# Tuning a minibinder against a Paenibacillaceae O-methyltransferase

The starting design was a 90-residue minibinder that laid two helices and their connecting loop against a helical face of an O-methyltransferase from Paenibacillaceae.

Target sequence, possibly one domain of the enzyme: MYIEQLSLARQLDLVFNEIQEELSSLSSGIVFLHIRNNTIGKFGVIHDPIQGCESKDLSFHQGLTSKQIYAFKKMAIHSLKYKSHWTHGQISFEFALKNKKLATSVQFESNYNMANLLSRSNENISSRC

Starting binder: GEEEEEEEEELPLVVEAEQDGEKVVLRIDKNGNFEITFTNKEGKEEILTNDDIPGISKDDAEWIAKLLLEAVKFEVDLEEFFEEVKFLFQ

Predicted starting complex, target first:
């Protein structure tokens, strides 16, 4: 059976389309993805803590412009080139406006499941090959 | 219906962009075959087709057209866009 699945790059494009309005109200934060079998299963945005300082109430907090969101998405998609033989894990994209300039970074996290590891070990002992 | 057929009858899709002495032309036919041509500042051409990216769907080709339109909207370097297409499907 032939099954076509969207590439991670296409899925990430969909993620950014979904969150772009939210990003336009943020000057920094983290976009995270939970990936299983080359598929984004969960994603979201971690916001900075809210501070109750009076001077900050007077500062309009300018979020990412459409051009900056595009640049952020492009960096995020390009970072997928560092993925090799990776099927499970998390990716976190940090963004921040510093002097109105977009700064970004990426962090990869591999995930393992001890229950699955133990279950496979027991099955290998008891199963026929 | 006929309204849906009218929109499909506008294939093949041609998207053309020229910026800073560089040019990109993307063509998608009704069968999903595509060709994207990049011309650098010296006039040297590089071409990608379905033969270079086997298994690309019509939907993927239309997505590349959307990416080109975004690159034009945000005045992104067309050479960078072309290298991105290579990355996305290679």
């Amino acid at each position: 059976m032939y099954i076509e699945q969207l590439s991670l790059a296409r899925q990430l494009d969909l993620v950014f389309n979904e969150i772009q309005e939210e990003l336009s109200s943020l000057s920094s934060g983290i976009v995270f993805l939970h990936i299983r079998n080359n598929t984004i299963g969960k994603f979201g945005v971690i916001h900075d803590p809210i501070q109750g300082c009076e001077s900050k109430d007077l500062s309009f907090h300018q979020g990412l412009t459409s051009k900056q969101i595009y640049a952020f998405k492009k960096m995020a998609i390009h970072s997928l080139k560092y993925k090799s033989h990776w099927t499970h894990g998390q990716i976190s994209f940090e963004f921040a406006l510093k002097n109105k300039k977009l700064a970004t970074s990426v962090q990869f996290e591999s995930n393992y499941n001890m229950a699955n590891l133990l279950s496979r070990s027991n099955e290998n002992i008891s199963s026929r090959c | 219906g006929e309204e849906e057929e009218e929109e499909e009858e506008e294939l093949p899709l041609v998207v053309e962009a020229e910026q800073d002495g560089e040019k990109v032309v993307l063509r998608i036919d009704k069968n999903g075959n595509f060709e994207i041509t990049f011309t650098n500042k010296e006039g040297k051409e590089e071409i990608l087709t379905n033969d270079d990216i086997p298994g690309i769907s019509k939907d993927d080709a239309e997505w590349i057209a959307k990416l080109l339109l975004e690159a034009v909207k945000f005045e992104v370097d067309l050479e960078e866009f072309f290298e991105e297409v290579k990355f996305l499907f290679q």

All structures and binding changes here came from prediction, and none was measured.

On the binder's first helix, D60 formed a salt bridge with target R10, while W63 rested against target A9, R10 and D13 and hydrogen-bonded to D13. Further along, binder E70 paired with target K73, and binder F74 lay across target S66, K67 and Y70. The loop's V76 also touched target Y70. On the second helix, binder E80 paired with target K74, binder E84 met target H78, and binder F87 leaned on target H78 and K81.

Each round made substitutions in the working design, the best binder up to that point.

## Round 1: E70K, A71M and F87E

With E70K, A71M and F87E, computed binding went down sharply. The model could not place the variant reliably, leaving only the old contacts as clues. Binder E70 had sat near target D13, a like charge, but also paired with target K73, so lysine may have traded one repulsion for another. Methionine added bulk where binder A71 had grazed target Y70, and F87E removed a ring from beside target H78 and K81. None of these could be blamed individually.

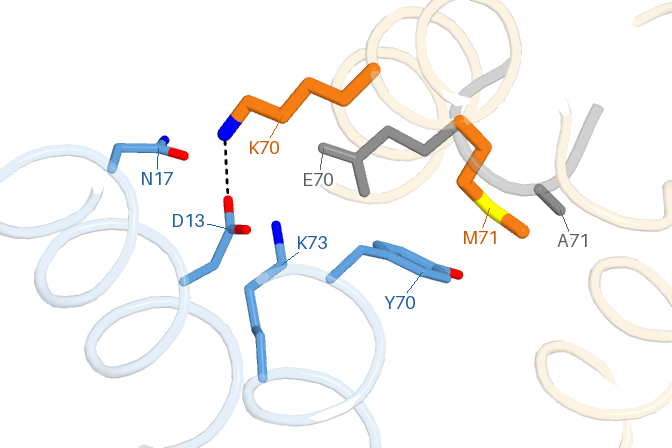
E70K and A71M near target D13, N17, Y70 and K73, with old side chains in gray, new ones in orange and target residues in blue. In every panel, a dashed line is a polar contact in that particular model; some don't hold up in repeat predictions, and the text doesn't count them.

## Round 2: V14K, E80Y and F87W

Computed binding went up with V14K, E80Y and F87W. On the second helix, W87 kept the phenylalanine's contacts with target H78 and K81 and also reached target I77, as suits a larger ring. Binder Y80 gave up the salt bridge to target K74 but lay against target H78 and hydrogen-bonded to it, while binder E84 took over the bridge. Binder position 14, on a strand, made no lasting contact before or after.

Broader aromatic coverage was a plausible cause, though the credit belonged to the set. All three substitutions entered the working design.

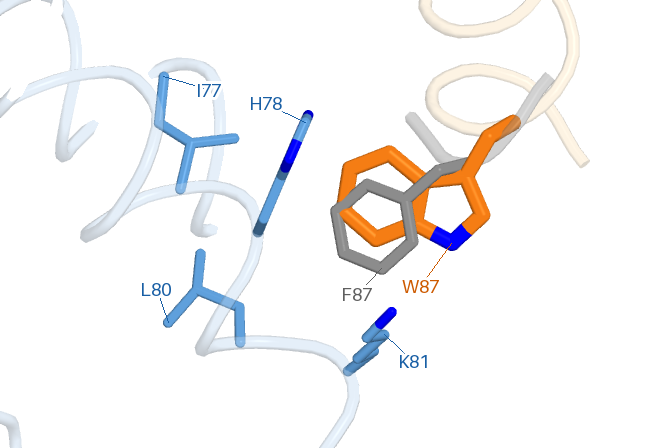
F87W beside target I77, H78, L80 and K81.

## Round 3: W63Y, L67Y and E70W

Combining W63Y, L67Y and E70W sent computed binding far down. No dependable binding mode emerged for this remodelled first helix. Tyrosine may have fitted target A9, R10 and D13 less well than W63 had, and binder E70 lost the charge that paired with target K73. Binder L67 had only brushed target K74, so a ring there may have lacked room.

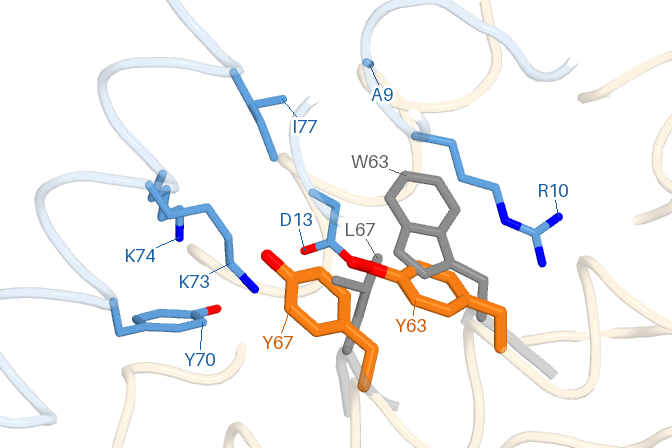
W63Y and L67Y with target A9, R10, D13, Y70, K73, K74 and I77.

## Round 4: L88D

L88D alone caused a large drop in computed binding. Binder L88, on the second helix, had made only glancing contact with target A9 and I77, and the variant's placement was uncertain. So little contact hardly explained the loss. Perhaps a charge was costly in those nonpolar surroundings, or aspartate, a poor helix former, unsettled the binder itself.

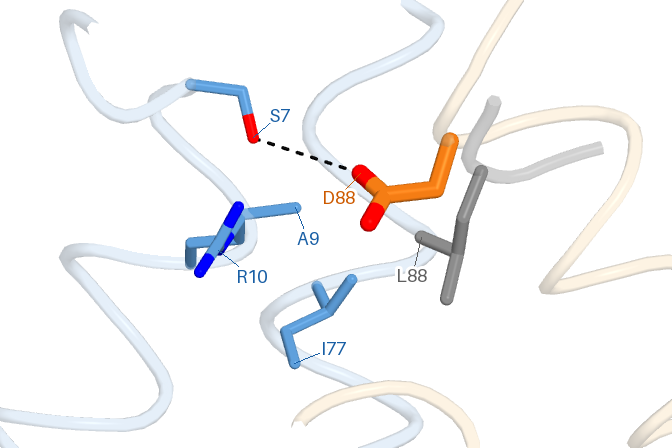
L88D near target S7, A9, R10 and I77.

## Round 5: W63Y, K66N and W87V

Computed binding fell steeply after W63Y, K66N and W87V. Both interface tryptophans shrank, and the model found no convincing arrangement. Valine probably could not span target I77, H78 and K81 as W87 had. On the first helix, K66N removed a nearby like charge from target K73, but also the charge behind a salt bridge to target D13. The individual costs remained unresolved.

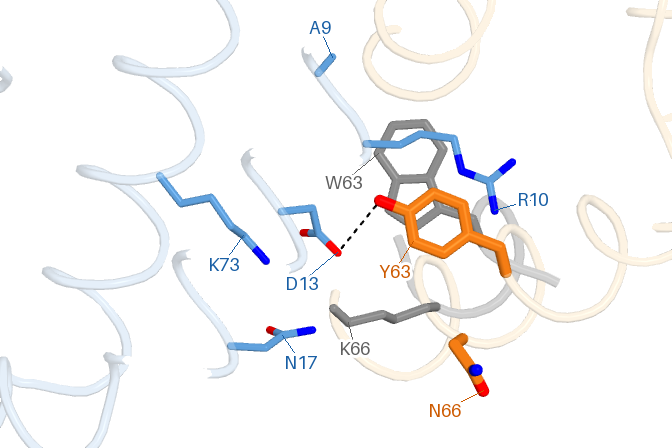
W63Y and K66N facing target A9, R10, D13, N17 and K73.

## Round 6: D77P

D77P raised computed binding. Binder position 77 lay in the loop between the helices, and neither residue there held a steady contact with the target, so contacts did not explain the gain. Proline restricts the backbone and may have helped hold the helices in a suitable arrangement. The substitution joined the working design.

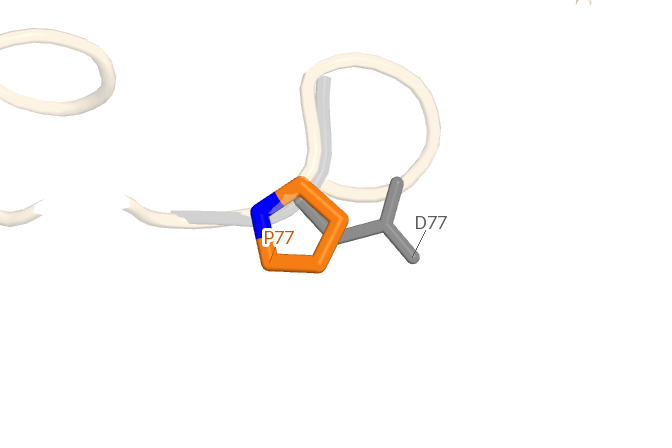
D77P, with no target residue close enough to be drawn.

## Round 7: W63L

On its own, W63L took computed binding down a long way. The binder no longer settled into a trustworthy position. Tryptophan had offered a broad surface to target A9, R10 and D13, plus a ring NH able to hydrogen-bond with D13. Leucine is smaller and has no side-chain donor, which suggested that hydrophobicity alone was not enough here.

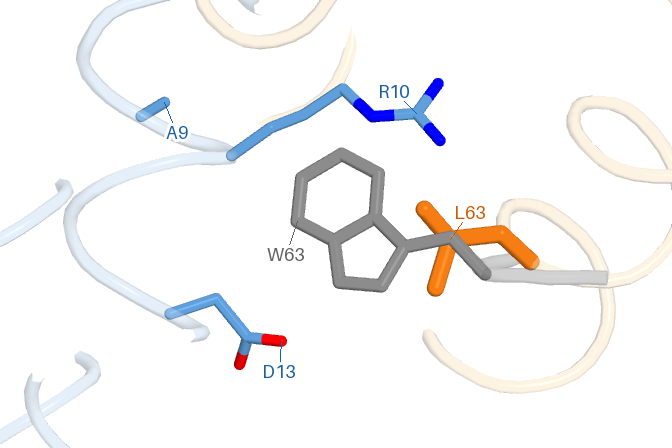
W63L opposite target A9, R10 and D13.

## Round 8: W63L, W87E and L88D

The trio W63L, W87E and L88D lowered computed binding greatly. The binder sat in a shifted position, where L63 still met target A9, R10 and D13 but lacked the hydrogen bond. Binder E87 only skimmed target H78 and K81, while binder D88 touched and hydrogen-bonded to H78.

The shift added hydrogen bonds from binder D60 to target S7 and from the binder's L67 backbone to target Y70, and binder K66 pressed against target D13. However, D60 lost its salt bridge to target R10, and binder E84 lost a hydrogen bond to target H78. The new contacts apparently could not make up for the old.

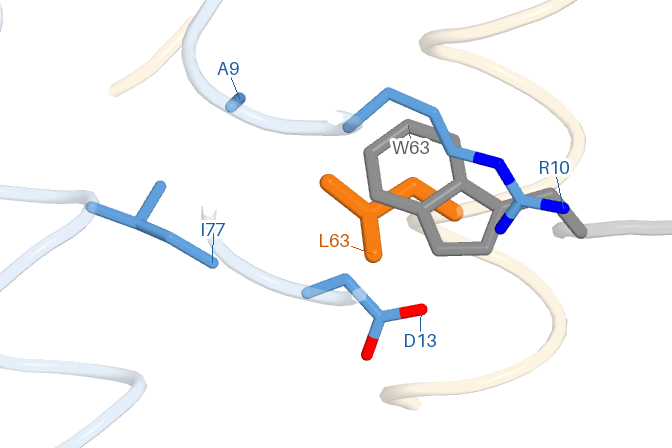
W63L with target A9, R10, D13 and I77.

## Round 9: W63L, F74Y and E79S

A steep decline in computed binding followed W63L, F74Y and E79S. The complex was too uncertain to read. Binder E79, on the second helix, had held no regular contact, and F74Y added a hydroxyl to the ring beside target S66, K67 and Y70. W63L had done comparable damage alone, so this result said little about its companions.

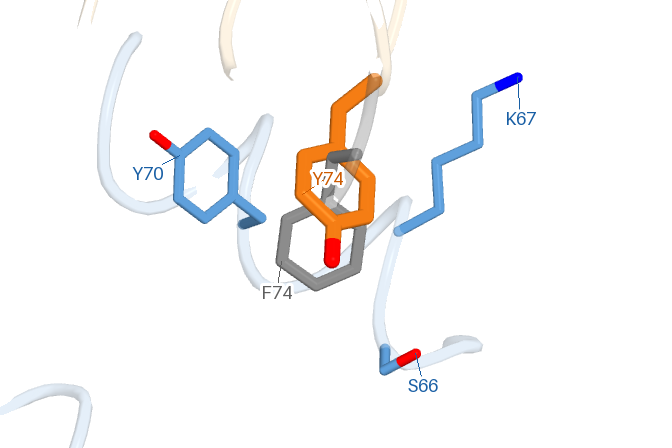
F74Y next to target S66, K67 and Y70.

## Round 10: L88D

L88D, now tried with the loop proline present, again drove computed binding far down. The binder again lacked a reliable placement. Whatever P77 contributed, it did not offset an aspartate replacing the leucine near target A9 and I77.

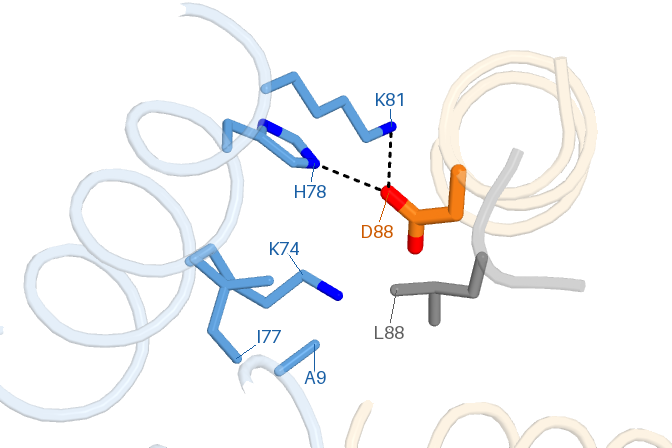
L88D with target A9, K74, I77, H78 and K81.

## Round 11: E4V, W63L and F74Y

With E4V, W63L and F74Y together, computed binding dropped heavily. No credible docking was predicted. Binder E4 lay in a loop with no persistent target contact, making the loss of W63 from beside target A9, R10 and D13 the likeliest cause.

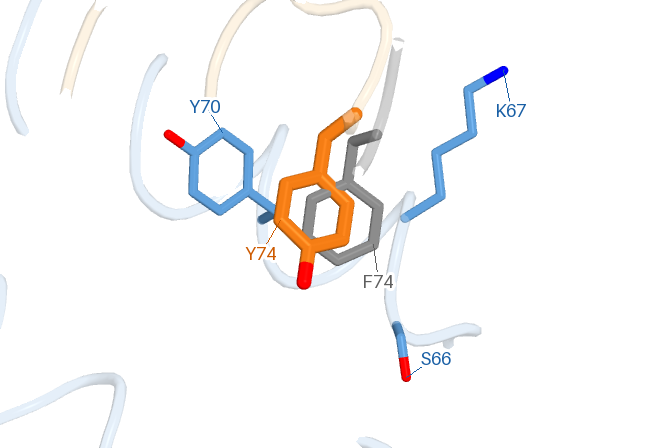
F74Y alongside target S66, K67 and Y70.

## Round 12: F74Y

F74Y by itself left computed binding about level. Tyrosine covered target S66, K67 and Y70 just as phenylalanine had, and its hydroxyl gained no hydrogen bond. This supported the reading that W63L had driven the losses in rounds 9 and 11. The working design kept F74.

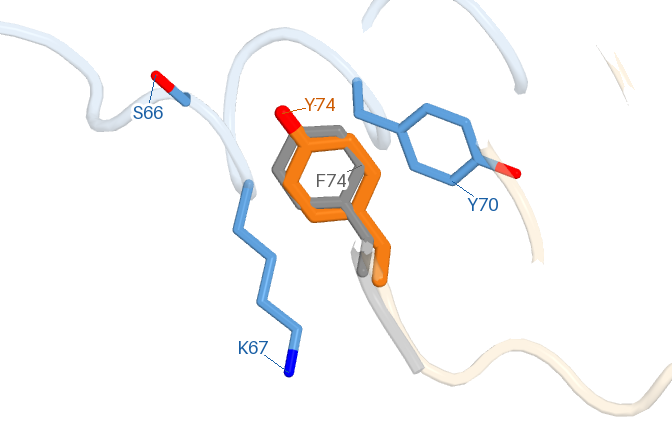
F74Y against target S66, K67 and Y70.

## Round 13: W87E

Computed binding went down with W87E, though less severely than in the earlier losses. Glutamate only brushed target H78, the contacts with target I77 and K81 vanished, and binder E84 lost its hydrogen bond to H78. An acid might seem a natural partner for target K81, but no salt bridge formed. This patch appeared to favor a broad ring over an opposite charge.

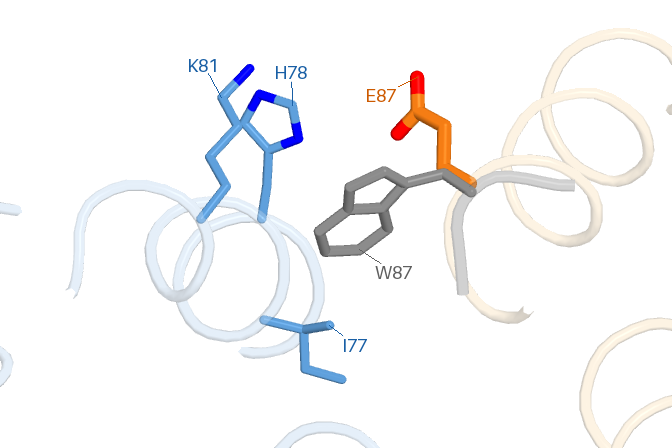
W87E beside target I77, H78 and K81.

## Round 14: V76E

V76E made little difference to computed binding. In the binder's loop, glutamate kept valine's contact with target Y70 and added a hydrogen bond to it. That bond may have only repaid the cost of drawing a charged group away from water. Valine stayed in the working design.

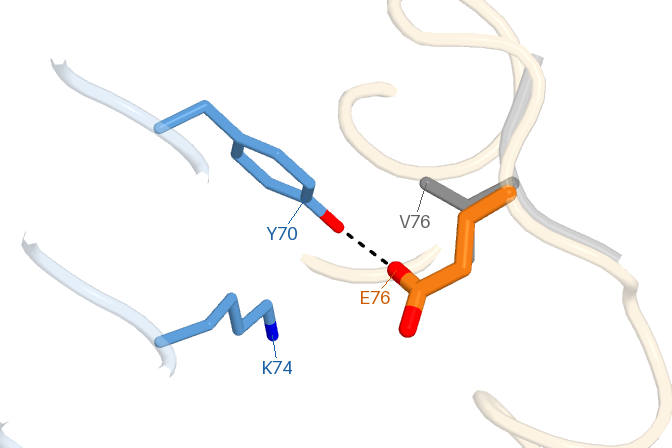
V76E near target Y70 and K74.

## Round 15: F74V

After F74V, computed binding was down by a wide margin. Valine still touched target S66 and Y70 but no longer reached target K67. Elsewhere, binder E84 lost its salt bridge to target K74, and binder K66 moved away from the like charge of target K73. Since tyrosine had been tolerated, the position seemed to need a ring's reach, perhaps to seat the rest of the interface as well.

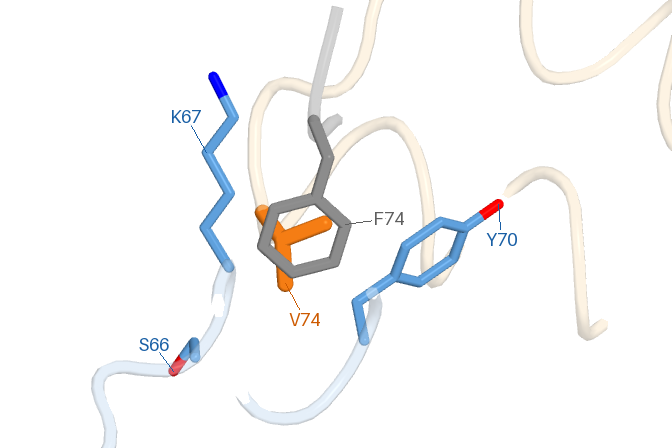
F74V facing target S66, K67 and Y70.

## Round 16: F74Y, Y80E and L88D

F74Y, Y80E and L88D together brought computed binding down sharply. The model could not position this variant with confidence. F74Y had been neutral alone, and binder Y80 no longer held a steady target contact in the working design. L88D was probably sufficient for the loss, leaving the effect of restoring E80 unknown.

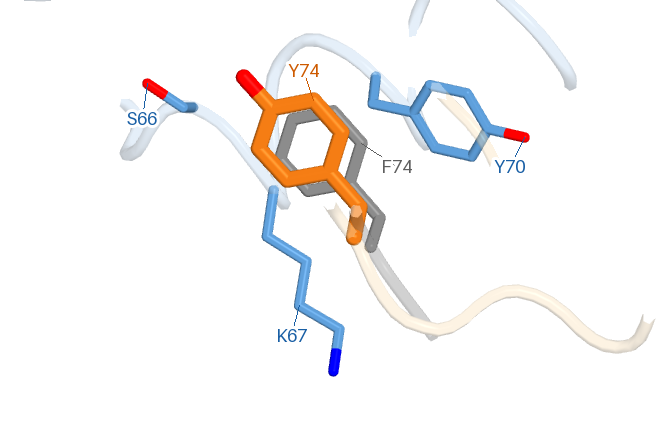
F74Y with target S66, K67 and Y70, shown with the variant laid onto the earlier design's pose.

## The resulting design

The best design came from round 6 and carried V14K, D77P, E80Y and F87W. Its computed binding was far above the start's, with a confidently predicted interface.

Final binder: GEEEEEEEEELPLKVEAEQDGEKVVLRIDKNGNFEITFTNKEGKEEILTNDDIPGISKDDAEWIAKLLLEAVKFEVPLEYFFEEVKWLFQ

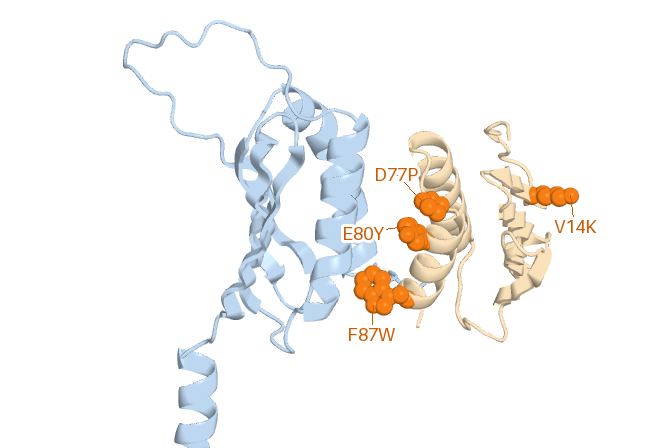
The final complex, with the target in pale blue, the binder in pale orange and side chains that differ from the start as orange spheres.

## What this target wants

The predictions favored aromatic side chains spread across the target's helical face. Binder position 63 did best with tryptophan, covering target A9, R10 and D13 and hydrogen-bonding to D13. Position 74 accepted phenylalanine or tyrosine against target S66, K67 and Y70. At position 87, tryptophan spanned target I77, H78 and K81.

Salt bridges surrounded these rings: binder D60 to target R10, binder K66 to target D13, binder E70 to target K73, and binder E84 to target K74. None was tested by a substitution made alone. In the binder's loop, the predictions favored proline at 77 and accepted valine or glutamate at 76.

They argued against leucine at binder position 63, valine at 74, glutamate at 87 and aspartate at 88, where leucine was worth keeping despite its faint contact with the target.